A tryptophan of the target, a DUF4326 domain-containing protein, offers its broad ring at a site that also includes two lysines, an arginine and a proline. The binder is an antibody Fv, numbered sequentially along each chain. All structures and binding outcomes here are computed predictions, not measurements.

Target sequence: MPKVLNKKHDTIPLGEAVYIGRPTVYGNPFIIGQHGDRDEVIRKYAEYLIQNPDLMKQVRSELRGKDLVCWCAPEPCHGDVLLYYANFEEY

Starting design: VH: EVQLVQSGAEVKKPGSSVKVSCKASGYTFTDYEMHWVRQAPGQGLEWIGEIDPEEGVTNYNQKFKDRATLTVDKSTSTAYMELSSLRSEDTAVYYCARMNIADTVVDDKIIWGQGTLVTVSS VL: DIQMTQSPSSVSASVGDRVTITCKASQGKIPNPAWYQQKPGKSPKLLIYARNKRASGVPSRFSDSGSGTDFTLTISSLQPEDFATYFCQQFHGLTFTFGGGTKVEIK

Folding the sequences together gives this model.
Amino acid sequence: MPKVLNKKHDTIPLGEAVYIGRPTVYGNPFIIGQHGDRDEVIRKYAEYLIQNPDLMKQVRSELRGKDLVCWCAPEPCHGDVLLYYANFEEY
Amino acid sequence: EVQLVQSGAEVKKPGSSVKVSCKASGYTFTDYEMHWVRQAPGQGLEWIGEIDPEEGVTNYNQKFKDRATLTVDKSTSTAYMELSSLRSEDTAVYYCARMNIADTVVDDKIIWGQGTLVTVSS
Amino acid sequence: DIQMTQSPSSVSASVGDRVTITCKASQGKIPNPAWYQQKPGKSPKLLIYARNKRASGVPSRFSDSGSGTDFTLTISSLQPEDFATYFCQQFHGLTFTFGGGTKVEIK
Repeated sequence: MPKVLNKKHDTIPLGEAVYIGRPTVYGNPFIIGQHGDRDEVIRKYAEYLIQNPDLMKQVRSELRGKDLVCWCAPEPCHGDVLLYYANFEEY
Repeated sequence: EVQLVQSGAEVKKPGSSVKVSCKASGYTFTDYEMHWVRQAPGQGLEWIGEIDPEEGVTNYNQKFKDRATLTVDKSTSTAYMELSSLRSEDTAVYYCARMNIADTVVDDKIIWGQGTLVTVSS
Repeated sequence: DIQMTQSPSSVSASVGDRVTITCKASQGKIPNPAWYQQKPGKSPKLLIYARNKRASGVPSRFSDSGSGTDFTLTISSLQPEDFATYFCQQFHGLTFTFGGGTKVEIK
């Protein structure tokens, strides 16, 4: 099952994971302290992704089945949102 | 103000080593990765590697992993890049650059040092 | 490591021309690259990141596009101050390598 990995602490399989931090398109544009606490910026990221259908399409096509690399795991972060939408199948 | 100030130019002989410093100020040093990039005269940018200053975790371009060593000194907010077994092809301007580490940091500006010319000649 | 093949290596163009610069990744499905401008004797300057996000002070004539392996920086109407070398930088896994650069010369 795909998971969010911490770039500092986890062993990252070569070629099997995608970096999702800034400055990539997957980075969270909402900053803790400026745009809310951790939970608020994650909620804002989810809304941002839903309101950006081109990015959502890219997430589903490019991130599905991939481990995601960020700095935050095991703390909650935007990587959890990306995992959900990348791997969620509607039937 | 965020600044990265690098050590001065160096002239080295083939086979020796060089250690370039990059002193950071104006931000929390351990919140951002430090990247090292070089540029040979008339050439493009070449990524050497990166270091997480908090834990010292490094990642290297495969081309450099046997010769480059990235370190930090948290007490002085200074990053170092050491390149060993120097050759004339290593003549370049060496840059440090700060990039965002996490989605929790205050800003996402990418800041470059002024560059350090390293000349390798007989 | 992922190689980024940037083309053309140089271009000579007139003020007002549309200039297109391409970066191609050696492996598929990488995050969109960042784009940098570098003038002679200066450190690189971030232009665009995160697919069409312009850094502060970057004019709207700069844009990018692409996904997967093929990415493009466009200058819609070249200005005299756009004489510079342009680089892409890829972000995949643990390495963040650059394209070879494109030198834009004003006729």

Initially, the heavy chain meets target Trp71, Lys7 and Lys8, while the light chain surrounds target Pro23 and reaches Gln58. Each variant is compared with the working design, the best so far.

## Variant 1

Is heavy-chain Ile101Met/light-chain Arg51Trp predicted to be better, worse or tied? Worse. The isoleucine packs against target Trp71, while the arginine rests on target Val25 and hydrogen-bonds to Gln58. The variant cannot be placed reliably, so its contacts are unknown. Trading a flexible hydrogen-bond donor for a bulky ring may hurt, but either substitution could be responsible.

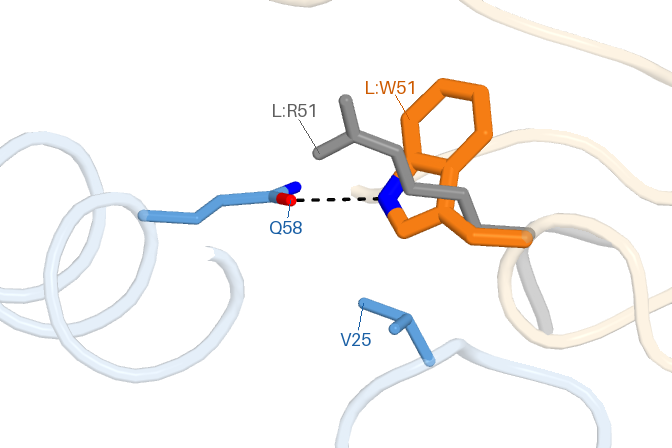
Light-chain Arg51Trp, with the old side chain gray, the new one orange, and target Val25 and Gln58 blue. Dashes in these pictures mark polar contacts in a single prediction; the text follows the consensus of the predictions, so the two can differ.

## Variant 2

Does heavy-chain Ile110Lys improve predicted binding? No, it makes it worse. This CDR-H3 isoleucine has no consistent target contact, and the variant's placement is uncertain, so contacts do not explain the result. A charge may be unwelcome where a hydrophobic side chain supports the loop.

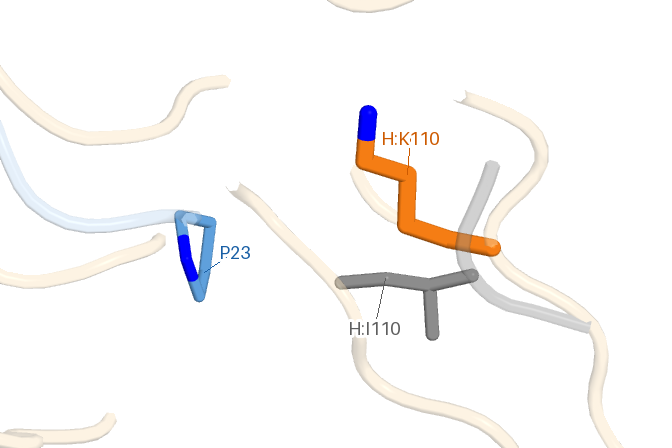
Heavy-chain Ile110Lys, laid onto the earlier design's pose, with target Pro23.

## Variant 3

Is modelled binding weaker or stronger with heavy-chain Ala102Pro? Stronger, and the substitution is kept. The CDR-H3 alanine only grazes target Arg22 and Trp71, whereas proline packs against the tryptophan and hydrogen-bonds through its backbone to the arginine. Heavy-chain Ile101 gains a backbone-to-backbone bond with target Arg22, and packing appears at target Lys7 and Tyr19, though some is lost at Lys8, Val18 and Ile32. Proline's rigid ring probably holds the loop in a suitable shape.

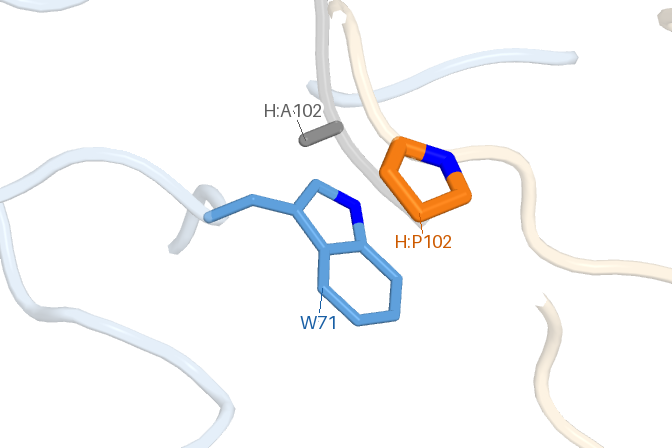
Heavy-chain Ala102Pro with target Trp71.

## Variant 4

True or false: light-chain Pro33Val is expected to bind less tightly than the working design? True, far less tightly. This CDR-L1 proline makes no lasting target contact, and the variant has no dependable pose. The cause may be indirect, since valine lifts proline's restraint on the backbone.

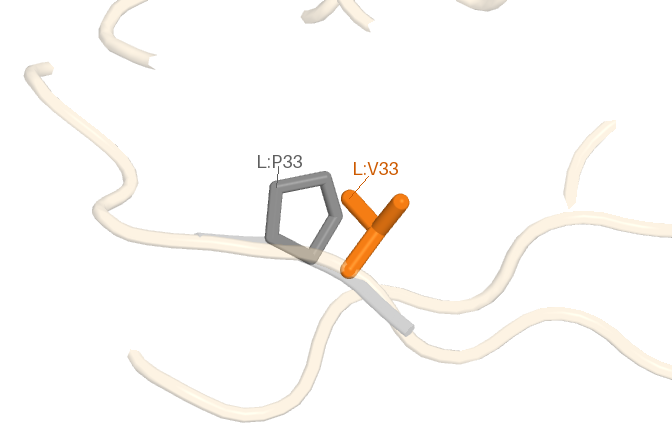
Light-chain Pro33Val, with no target residue close enough to draw.

## Variant 5

Is heavy-chain Val105Trp a better, worse or equivalent predicted binder? A much worse one. The CDR-H3 valine hydrogen-bonds through its backbone to target Arg22. With tryptophan, no trustworthy arrangement emerges. The far larger side chain may keep the loop from lying close enough to form that bond.

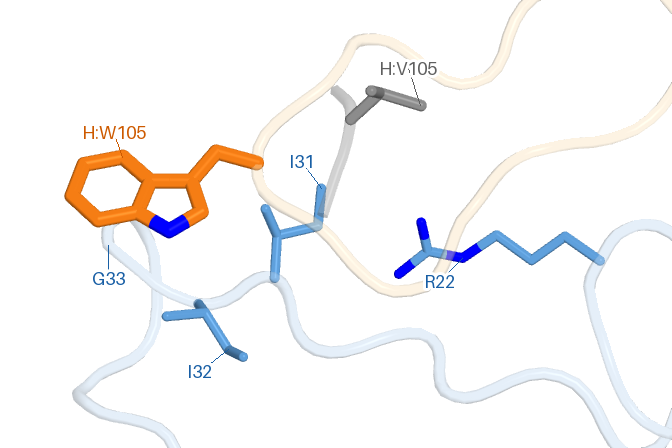
Heavy-chain Val105Trp with target Arg22, Ile31, Ile32 and Gly33.

## Variant 6

Which tag fits the prediction for heavy-chain Met99Asp: better, worse or tie? Worse, by a wide margin. The methionine, at the base of CDR-H3, only brushes target Pro23, and the variant cannot be positioned with confidence. So slight a contact explains little; a short, charged side chain perhaps disrupts packing beneath the loop.

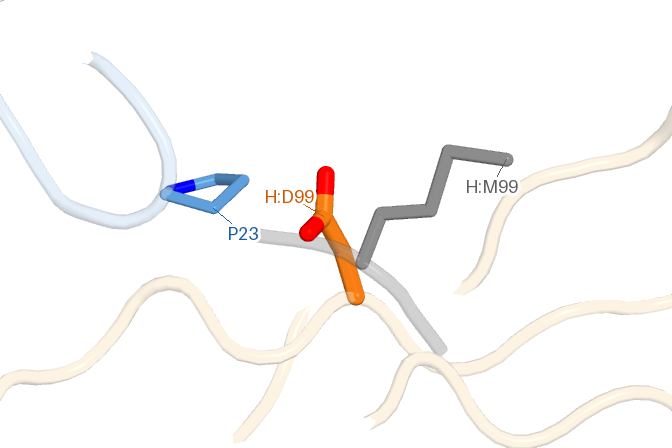
Heavy-chain Met99Asp, laid onto the earlier design's pose, with target Pro23.

## Variant 7

Does heavy-chain Asp103Glu/light-chain Leu94Lys improve computed binding? No, it is roughly neutral, and neither substitution is kept. Glutamate retains aspartate's hydrogen bond to target His78, adding packing there and a backbone bond to target Arg22. Lysine preserves leucine's packing against target Ile12 and bonds to the backbone of target Asp10.

Elsewhere the light chain gains packing, but the heavy chain loses a salt bridge to target Lys8 and packing at Lys7 and Tyr19. These gains and losses may cancel.

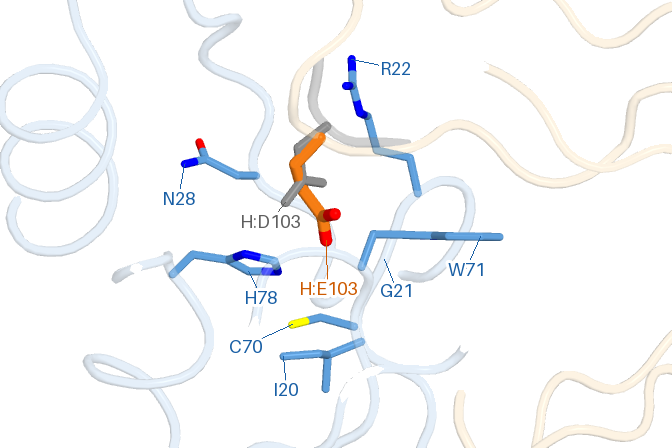
Heavy-chain Asp103Glu with target residues including Arg22, Trp71 and His78.

## Variant 8

Weaker or stronger in prediction: heavy-chain Val106Ser/light-chain Pro31Ser? Much stronger, and both substitutions enter the working design. Their own contacts hardly change: the heavy-chain position still skims target Ile31 and Gln34, and the light-chain position still rests against target Tyr26.

The difference appears in CDR-L3. Light-chain His92 gains packing against target Val18 and a backbone-to-backbone bond with Tyr19. Light-chain Phe96 meets target Lys7, while light-chain Phe91 leaves target Thr24. The small serines may let the loops resettle, but neither can be credited alone.

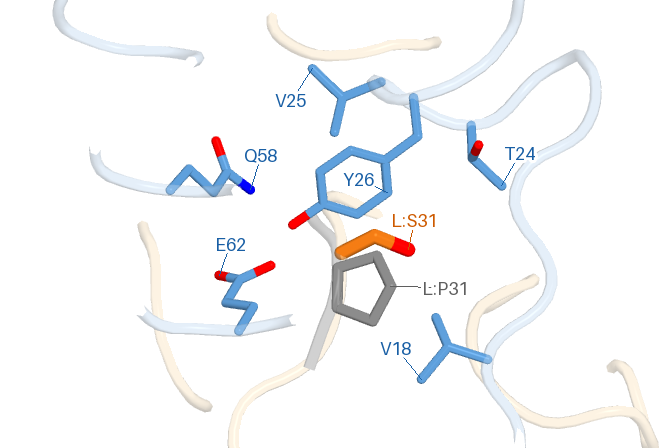
Light-chain Pro31Ser with target residues including Val18, Thr24 and Tyr26.

## Variant 9

True or false: heavy-chain Pro102Lys/light-chain His92Gly loosens predicted binding? True, and greatly. Lysine still packs against target Trp71, but lacks proline's backbone bond to target Arg22 and brings a positive charge near target Lys8. Glycine gives up histidine's packing against target Val18 and backbone bond with Tyr19, leaving only glancing contact. Charge repulsion and more flexible loops could both contribute.

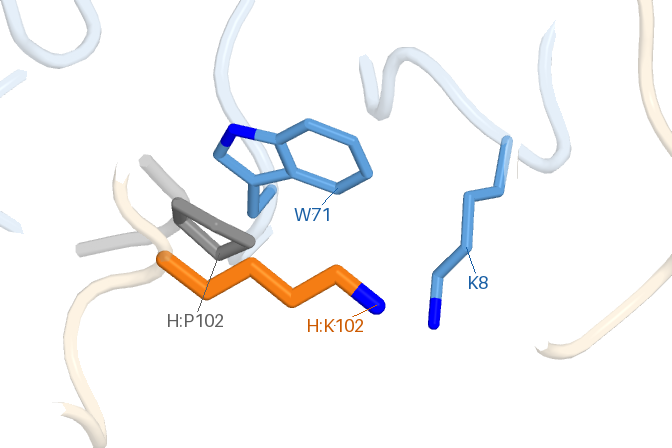
Heavy-chain Pro102Lys with target Lys8 and Trp71.

## Variant 10

How does heavy-chain Asp103Tyr rate as a modelled binder: better, worse or equivalent? Worse. Tyrosine trades aspartate's hydrogen bond to target His78 for one to target Arg38, plus packing against Asn28, Ile32 and Cys77. Meanwhile, heavy-chain Asn100 loses its packing against target Trp71. The ring's new contacts apparently do not make up for those given up.

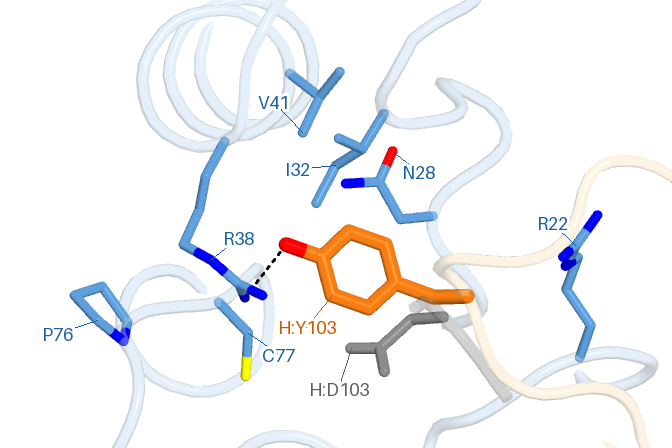
Heavy-chain Asp103Tyr with target residues including Asn28, Ile32, Arg38 and Cys77.

## Variant 11

Better, worse or tie: what is predicted for light-chain Arg51Thr? Worse. The CDR-L2 arginine packs against target Val25 and hydrogen-bonds to Gln58, whereas threonine scarcely reaches the valine and loses the bond. The position seems to need length and a flexible polar tip, which also fits the earlier variant with tryptophan here.

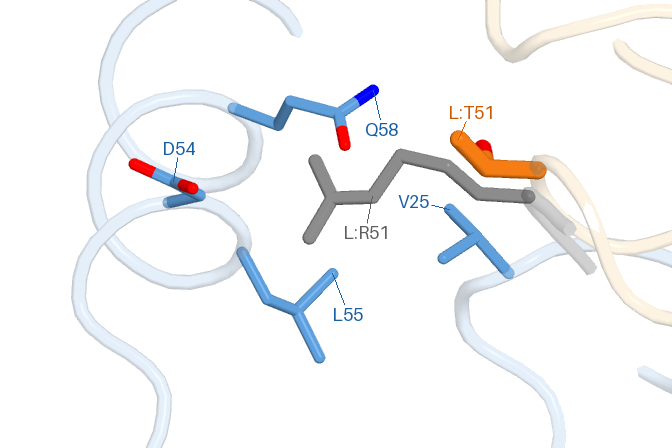
Light-chain Arg51Thr with target Val25, Asp54, Leu55 and Gln58.

## Variant 12

Is heavy-chain Pro102Ile/light-chain Lys53Ser expected to improve binding? No, it comes out far worse. Isoleucine keeps the packing against target Trp71 but loses the backbone bond to target Arg22, as lysine did at this position. The light-chain position has no regular target contact before or after. Proline's shape may matter more than hydrophobicity alone, although an indirect effect of the serine cannot be excluded.

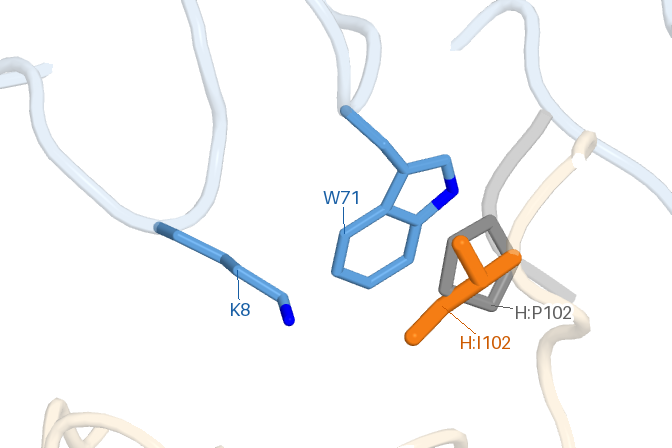
Heavy-chain Pro102Ile with target Lys8 and Trp71.

## Variant 13

Is computed binding weaker or stronger with light-chain Tyr49Asp/His92Val? Much weaker. The framework tyrosine lies against target Pro23, while the histidine packs against target Val18 and pairs with the backbone of Tyr19. The variant's pose is too uncertain to read. Aromatic rings pack well on proline and aspartate offers no such surface, but the two substitutions' effects cannot be separated.

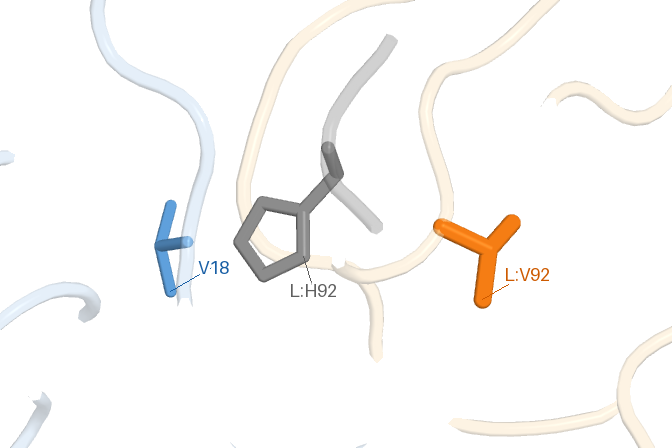
Light-chain His92Val, laid onto the earlier design's pose, with target Val18.

## Variant 14

True or false: heavy-chain Asn100Leu/Ser106Val is predicted to bind less tightly than the working design? False; the prediction is tighter binding, and both substitutions are kept. Leucine retains asparagine's packing against target Tyr19 and Trp71 and adds Lys7. The restored valine now packs against target Ile31 and Gln34, which serine only skimmed.

Heavy-chain Asp103 switches its hydrogen bond from target His78 to the backbone of Trp71, and some other packing at target Lys7 and Lys8 disappears. Both new side chains plausibly cover nonpolar surface better, though their separate contributions are unknown.

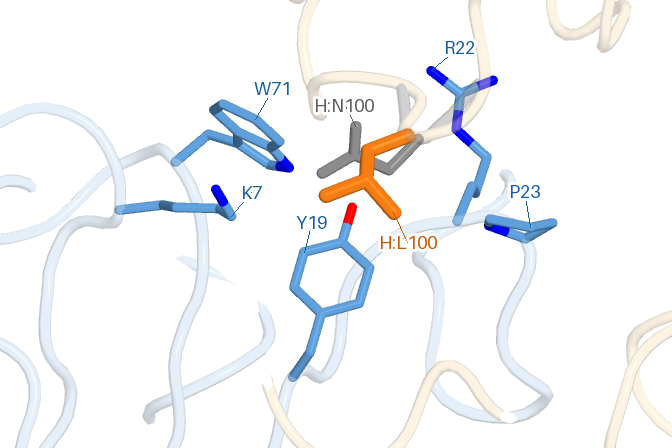
Heavy-chain Asn100Leu with target residues including Lys7, Tyr19 and Trp71.

## Variant 15

Does heavy-chain Asp52Tyr/Asp103Phe make a better, worse or equivalent predicted binder? A far worse one. Tyrosine replaces a salt bridge to target Lys8 with packing against Lys7 and Lys8 and a hydrogen bond to Lys7. Heavy-chain Glu54 also loses its bridge to target Lys8. Phenylalanine exchanges aspartate's contacts with target Trp71 for Asn28, Ile32 and Cys77. Removing two negative charges beside a basic surface is a likely cost.

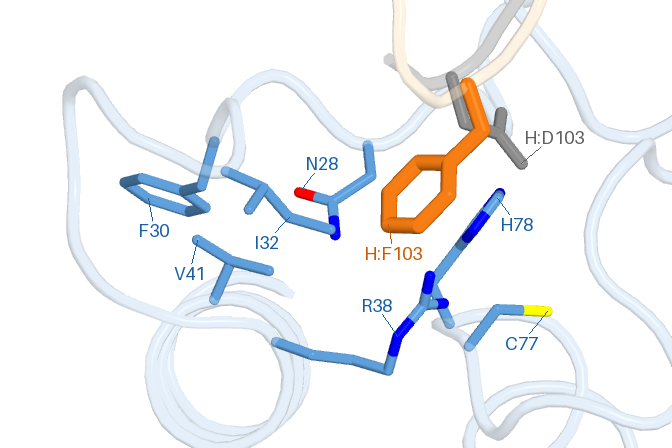
Heavy-chain Asp103Phe with target residues including Asn28, Ile32 and Cys77.

## What the predictions favor

The best design is variant 14, with a confidently modelled interface and far better predicted binding than the start. It carries heavy-chain Asn100Leu/Ala102Pro and light-chain Pro31Ser, with heavy-chain position 106 back at valine.

Final design: VH: EVQLVQSGAEVKKPGSSVKVSCKASGYTFTDYEMHWVRQAPGQGLEWIGEIDPEEGVTNYNQKFKDRATLTVDKSTSTAYMELSSLRSEDTAVYYCARMLIPDTVVDDKIIWGQGTLVTVSS VL: DIQMTQSPSSVSASVGDRVTITCKASQGKISNPAWYQQKPGKSPKLLIYARNKRASGVPSRFSDSGSGTDFTLTISSLQPEDFATYFCQQFHGLTFTFGGGTKVEIK

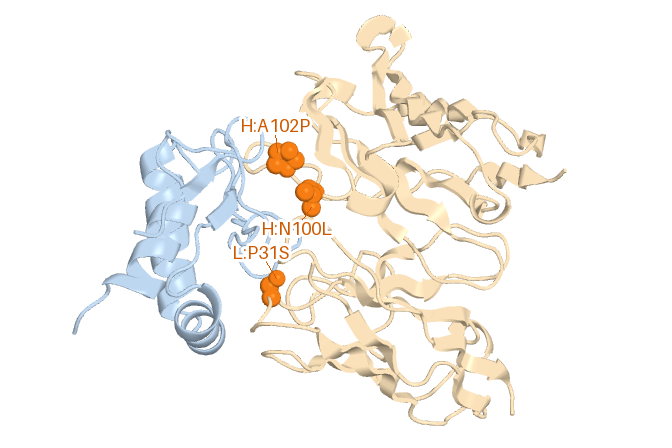
The whole final complex, with the target pale blue, the binder pale orange and side chains that differ from the start as orange spheres.

The predictions favor a CDR-H3 fitted around target Trp71 and Arg22. Heavy-chain Leu100 and Pro102 supply nonpolar packing against the tryptophan, and heavy-chain Asp103 bonds to its backbone. The backbones of heavy-chain Ile101, Pro102 and Val105 hold the arginine. Target Lys7 and Lys8 call for acids, provided by heavy-chain Glu33, Glu50, Asp52 and Glu54.

The favored light chain sets aromatic Tyr49 and Phe91 against target Pro23. It also has the long, polar light-chain Arg51 reaching target Gln58, and light-chain His92 alongside target Val18 and Tyr19.

The predictions disfavor aromatic rings at heavy-chain positions 103 and 105, aspartate at heavy-chain 99, lysine at heavy-chain 110, and a short side chain at light-chain 51. They also argue against replacing heavy-chain Pro102 or light-chain Pro33, which may shape the loops that meet the target.